Designing a minibinder against Chryseobacterium immunity protein 51

This site mixes exposed aromatic and aliphatic side chains with acids and lysines, so a binder has to cover greasy surface without stranding the charges beside it. The target is immunity protein 51 of a Chryseobacterium polymorphic toxin system, and the binder is an 88-residue helical miniprotein.

Target sequence: MGIILNNNVVWGPKKAISEAFFEDISYIIKDKKDYDILQLEIDKSIFYYTWTLDYRNKSLSDLLLFSSLVDMLIEKFDEIYEDRLNENIIQVYKSSISDLRNILIKSIENY

Starting binder: GLSKKQKKEIEKAVQRMRERHERKMKMRYGENFSEEAFVEDEESADADDIALKAAGVSPSDEGAKEDVLSYMMEVNEQNFQAFLKANQ

A model of the two together, with the target as the first chain:
């Protein structure tokens, strides 16, 4: 499914990318205290097979925390996947994450 | 309500979805790495549709559909609580 932002702006990549994204963000925030509440939301979405986070009624600080998580995934991407993925798959996934980051920035600016 | 047989079939379907997810995790991160983890297949069907099919319930039967989806949510919540307890 994806990420729902203010004004019903939606990031909704292919299901395989959504699954990878949710698993990756769950992995990188493990044991990070500042992300404990978000960790539960992400893991619940995985266990419920909804693959969705909805930010339409959340605070600016919630949105900023999620934006920091997306930045962290971008920084750690090559560590997670290194040379184990086909370059075309990496480019599609990286492009999808970049799109998310761009719409997050706009949502934060327009808050 | 749902019959005992329908509940059992929903539980089996949820278990198969869990097992499929675990296999995809191993393809993505584990010792069985495979780029196939990023390929959509027919088993990537929506979880709601999988549960309805398992219970033998038509998507147009709104009352029975709601019963199926509500029960699947209960099973998913039980699995999530078990996961949280195991990781304390």
């Amino acid at each position: 499914m994806g990420i729902i932002l203010n004004n019903n702006v939606v990031w909704g990549p292919k299901k395989a990318i959504s699954e990878a994204f949710f698993e990756d963000i769950s992995y990188i925030i493990k044991d990070k205290k500042d992300y404990d509440i978000l960790q539960l939301e992400i893991d619940k979405s995985i266990f419920y097979y909804t693959w969705t986070l909805d930010y339409r009624n959340k605070s600016l600080s919630d949105l900023l925390l999620f934006s920091s998580l997306v930045d962290m995934l971008i920084e750690k991407f090559d560590e997670i996947y290194e040379d184990r993925l086909n370059e075309n798959i990496i480019q599609v996934y990286k492009s999808s994450i970049s799109d998310l980051r761009n719409i997050l920035i706009k949502s934060i600016e327009n808050y | 309500g749902l019959s005992k047989k329908q509940k059992k079939e929903i539980e089996k379907a949820v278990q198969r979805m869990r097992e499929r997810h675990e296999r995809k995790m191993k393809m993505r991160y584990g010792e069985n790495f495979s780029e196939e983890a990023f390929v959509e297949d027919e088993e990537s069907a929506d979880a709601d549709d999988i549960a309805l099919k398992a219970a033998g319930v038509s998507p147009s039967d709104e009352g029975a559909k709601e019963d199926v989806l509500s029960y699947m949510m209960e099973v998913n919540e039980q699995n999530f609580q078990a996961f949280l307890k195991a990781n304390q």

Every structure and effect here comes from comparing computed models, not from measurement. Each mutant is made from the parent, meaning the best design so far. Residues belong to the binder unless labelled as the target's.

F33D+N76T+F80I is predicted to impair binding severely. In the parent, loop residue F33 rests on target R84 and L85. On helix 3, N76 meets target F47, Y48 and Y49, while F80 covers target L40, D43, K44 and F47. The mutant cannot be placed reliably, possibly because two separate patches each lose an aromatic ring.

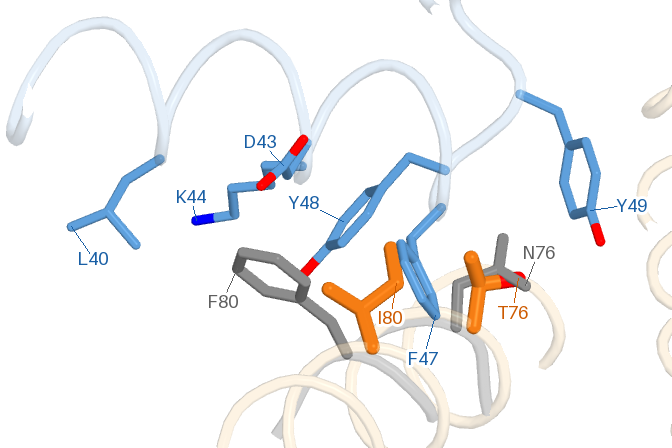
F80I and N76T on the parent's pose near target L40, D43, K44, F47, Y48 and Y49, with old side chains gray, new ones orange and target residues blue. Only one of the repeated predictions is pictured each time, with dashes for its possible hydrogen bonds; the description keeps to bonds found in a majority of the models.

E9A+E40D is predicted to improve binding and becomes the parent. Position 9 on helix 1 has no lasting contact either way. In the loop, E40 hydrogen bonds to the backbone of target K15, whereas D40 reaches the backbones of both target K15 and A16. The shorter acid may fit this spot better, although it is not tested alone.

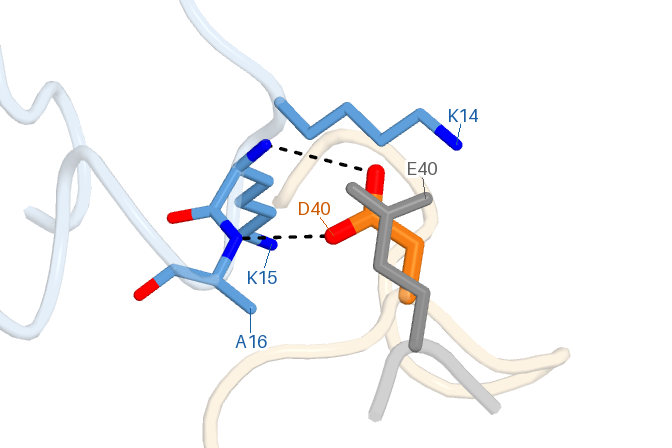
E40D beside target K14, K15 and A16.

D40I+F83M is computed to be highly unfavorable. I40 gives up the backbone hydrogen bonds and lies against target A16, I89, I90 and Y93, and the binder shifts. On helix 3, M83 keeps target F47 but loses target D43. The new hydrophobic contacts apparently cannot replace what is lost.

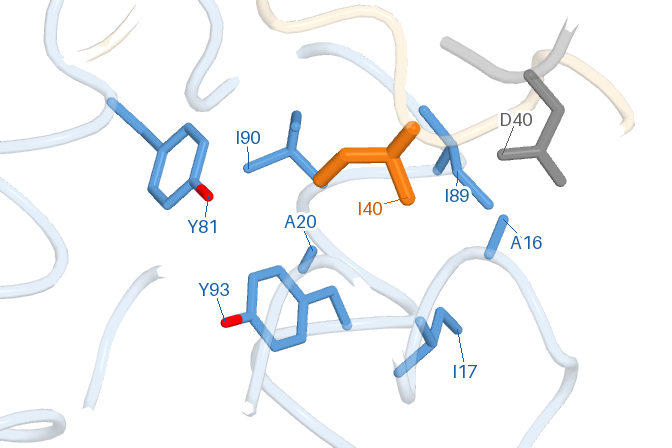
D40I, with the parent overlaid on the new pose, near target A16, I89, I90 and Y93.

With K24E+R28E, the binder is far less likely to bind, by the model. On the parent's helix 1, K24 forms a salt bridge with target E19 and R28 sits against target A20. No dependable pose emerges, and repulsion from this acidic target helix is a reasonable explanation.

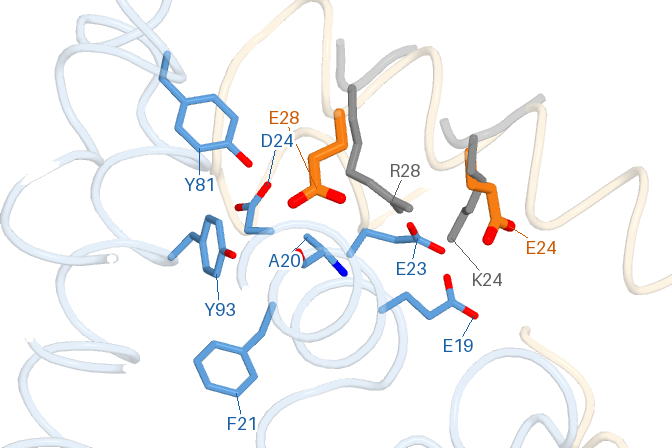
K24E and R28E on the parent's pose near target E19, A20, E23 and D24.

Y29L+E77L leaves predicted binding about the same, so the parent stays. On helix 1, Y29's hydrogen bond to target D24 gives way to leucine packing against target Y81 and a backbone hydrogen bond to target R84. On helix 3, L77 loses the hydrogen bond to target Y48. A new salt bridge from R28 to target D24 may help compensate.

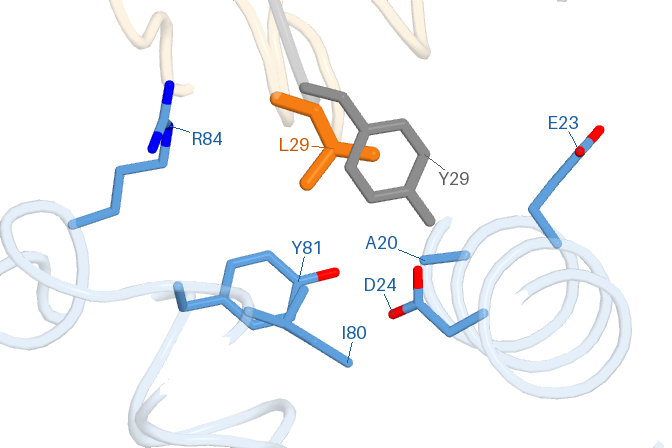
Y29L among target E23, D24, Y81 and R84.

M25K+N76Y+N79Y is computed to be roughly neutral and is not kept. On helix 1, K25 adds a salt bridge to target E23, which methionine only touched. On helix 3, Y76 keeps target Y48 and Y49 but loses target F47, which Y79 still meets. Together, the extra charge pair and larger rings bring no evident gain.

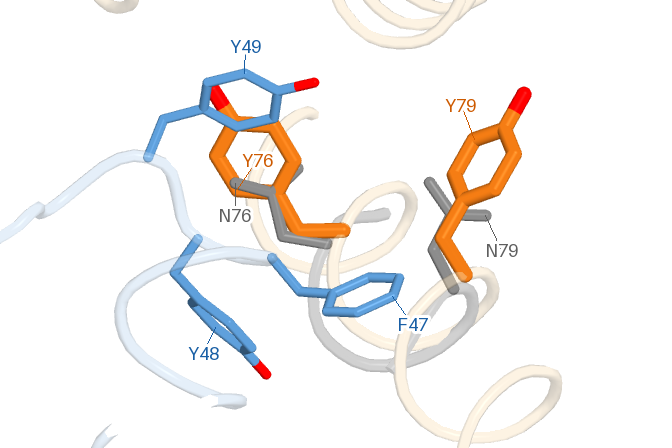
N76Y and N79Y beside target F47, Y48 and Y49.

F38M+E77D is predicted to diminish binding. Loop residue F38 nestles among target A20, Y81, I89, I90 and Y93, while M38 only grazes target Y81 and R84. Since D77 retains the hydrogen bond to target Y48, the vacated hydrophobic pocket is the likelier cause.

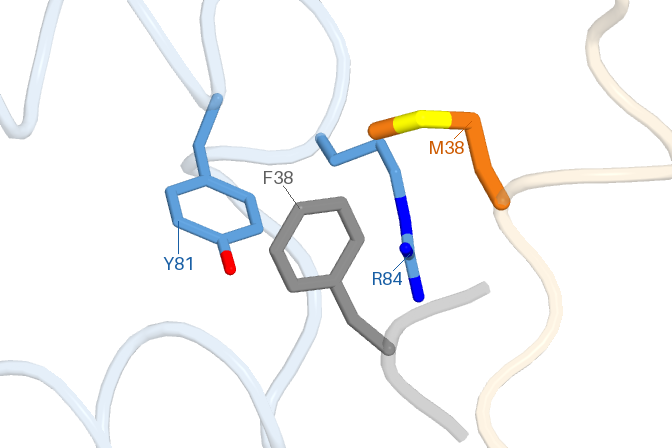
F38M, with the parent overlaid on the new pose, near target Y81 and R84.

R28Y+V39W+E43W is predicted to destabilize the complex greatly. In the parent, R28 contacts target A20, while in the loop V39 brushes target A16 and E43 has no regular partner. The mutant's position is too uncertain to interpret, though lost positive charge and added bulk are both candidates.

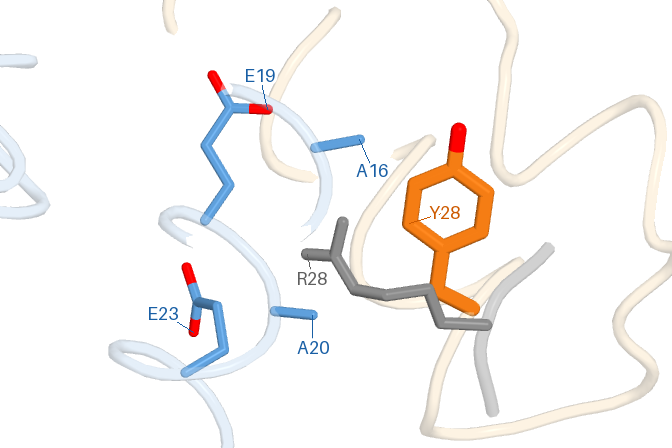
R28Y near target A16, E19, A20 and E23.

Q15R+R18E+D67A is predicted to boost binding, and all three substitutions carry forward. Positions 15 on helix 1 and 67 on helix 3 make no persistent target contact. R18 lay against target F47 and Y49, whereas E18 just skims the latter, and the salt bridge from K24 to target E19 also disappears. The contacts do not explain this gain.

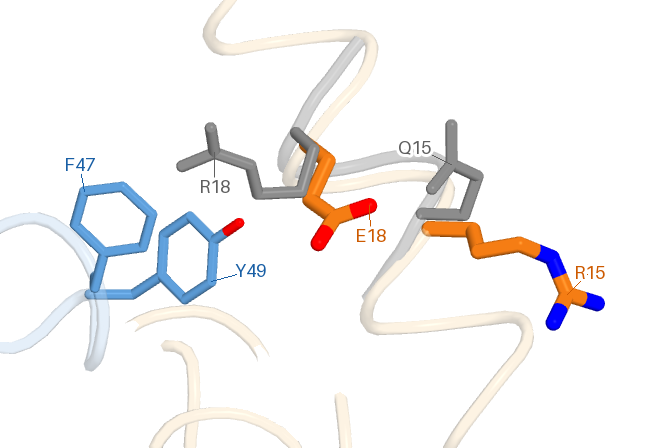
R18E and Q15R with target F47 and Y49.

By the model, M17H+E18H+N79A is much less likely to bind than the new parent. M17 on helix 1 leans on target Y49, while E18 and N79 make only glancing contact with target Y49 and F47, respectively. There is no trustworthy mutant pose, but polar histidine may be a poor replacement for methionine against that tyrosine.

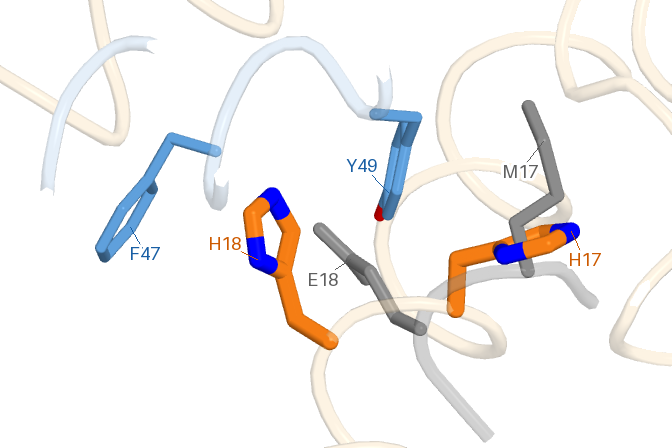
M17H and E18H near target F47 and Y49.

F33M+E77A is computed to be unfavorable. F33 spans target R84, E87 and I90, of which methionine keeps only the first, and A77 cannot hydrogen bond to target Y48. That bond was also lost in the neutral Y29L+E77L mutant, which points tentatively to the missing ring at 33.

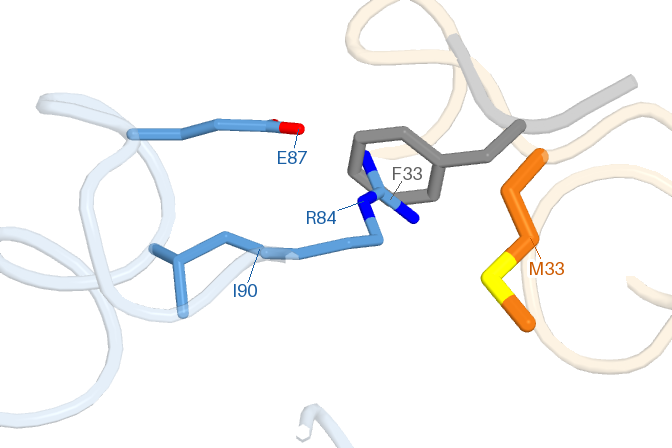
F33M beside target R84, E87 and I90.

Y29H+N76T+F80Y is predicted to diminish binding sharply. H29 leaves target E23 and D24 for target Y81, T76 loses target F47, and Y80 trades target D43 for target Y48. Nearby, F83 and L84 lose target D43 and L40, respectively, suggesting that the end of helix 3 sits less snugly.

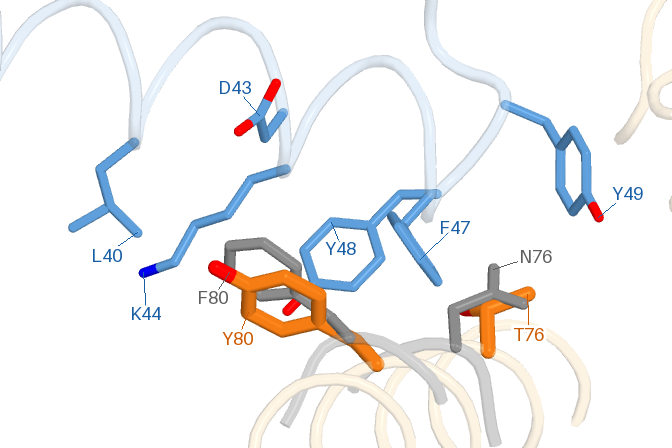
F80Y and N76T near target L40, D43, K44, F47, Y48 and Y49.

R20D+D46V+F80V is predicted to destabilize the complex severely. The parent's R20, on helix 1, pairs with target E19 despite lying near target K15, and loop residue D46 has no stable contact. The mutant yields no reliable arrangement. Aspartate could repel target E19, and valine is probably too small to span target D43, K44 and F47 as F80 does.

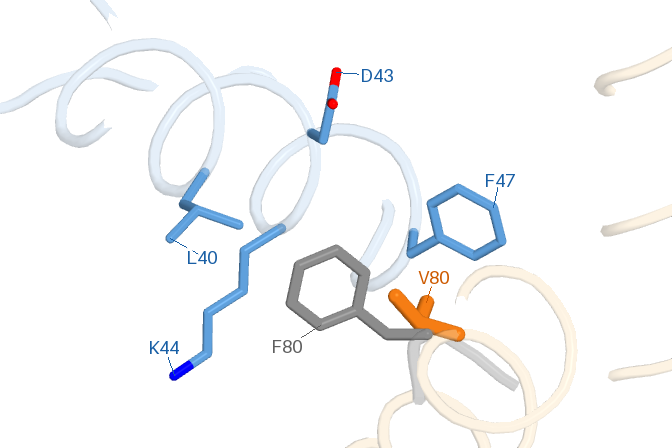
F80V on the parent's pose near target L40, D43, K44 and F47.

For K24Y+R28Q+A47F, the computed effect is very unfavorable. R28 lies along target E19 and A20 in the parent, K24 lightly touches target A16 and E19, and A47 on helix 2 just reaches target Y49. The model cannot settle on a pose. Removing positive charge beside the target's acids may contribute, as may crowding by the new rings.

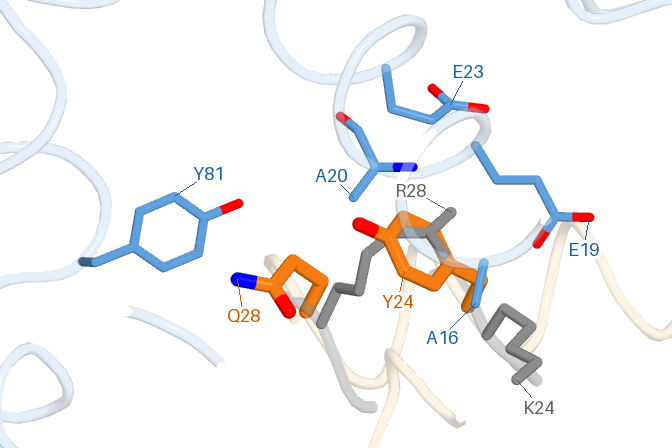
R28Q and K24Y on the parent's pose near target A16, E19, A20, E23 and Y81.

M73W+E77P makes binding far less likely, by the model. Both original helix 3 residues contact target Y48, with E77 supplying a hydrogen bond. The mutant's placement is uncertain, but proline probably disturbs the helix and tryptophan may not fit.

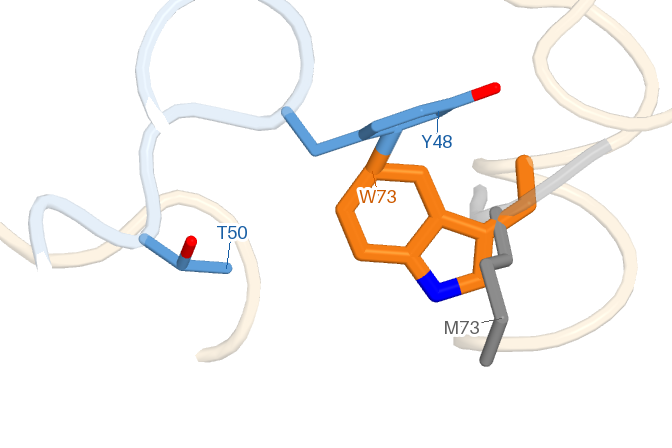
M73W beside target Y48 and T50.

E35Q+D40R+F80Y is predicted to impair binding greatly. Loop residue E35 touches target E87 and I89, so glutamine would remove a close pair of like charges. However, arginine replaces D40's backbone-binding carboxylate with a positive charge beside target K14 and K15, and the ring at 80 gains a hydroxyl. Either could outweigh that relief, though no credible pose is available to check.

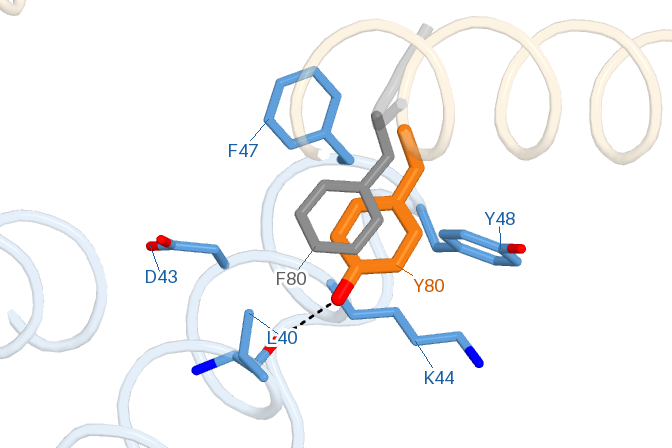
F80Y among target L40, D43, K44, F47 and Y48.

R20W+F38L+F80H is computed to be strongly unfavorable. W20 loses the salt bridge to target E19, L38 keeps only target I89 and I90 from its pocket, and both H80 and F83 lose target D43. Three regions lose contacts together, so the cost cannot be assigned to one.

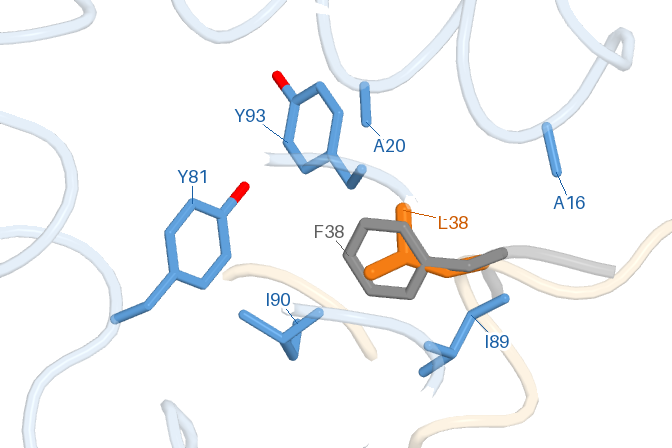
F38L among target A16, A20, Y81, I89, I90 and Y93.

The best design overall carries E9A+Q15R+R18E+E40D+D67A. It has a confidently modelled interface and is predicted to bind far better than the starting binder.

Final binder: GLSKKQKKAIEKAVRRMEERHERKMKMRYGENFSEEAFVDDEESADADDIALKAAGVSPSDEGAKEAVLSYMMEVNEQNFQAFLKANQ

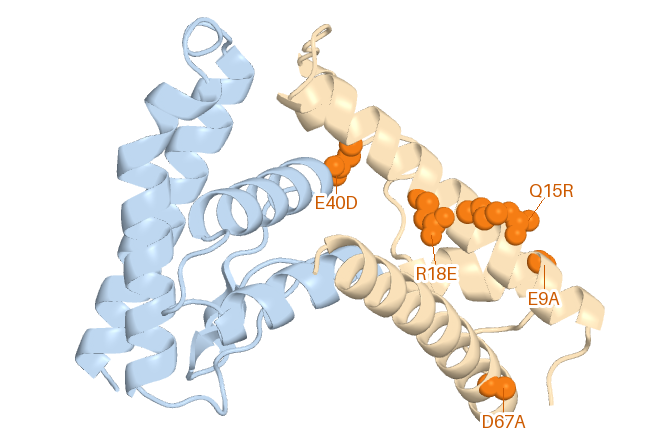
The whole final complex, with the target pale blue, the binder pale orange and side chains that differ from the start as orange spheres.

The predictions favor phenylalanines on two patches of this target. In the loop, F38 fills the pocket around target Y81, I89, I90 and Y93, with F33 alongside. On helix 3, F80 and F83 cover target D43 and F47. Every mutant replacing one of these rings fares worse in the model, although each also carries other substitutions. M17, M73 and N76 add packing around target Y48 and Y49.

Among polar residues, the predictions favor a short acid at 40 for the backbone of target K15 and A16, and positive side chains at 20, 24 and 28 near target E19. Positions 25, 29, 76, 77 and 79 accept some changes without a predicted gain, and 18 need not make close contact. The combinations to avoid are those that shrink or polarize the four phenylalanines, put a hydrophobic or basic residue at 40, face the target's acidic helix with acids at 20, 24 or 28, or introduce proline into helix 3.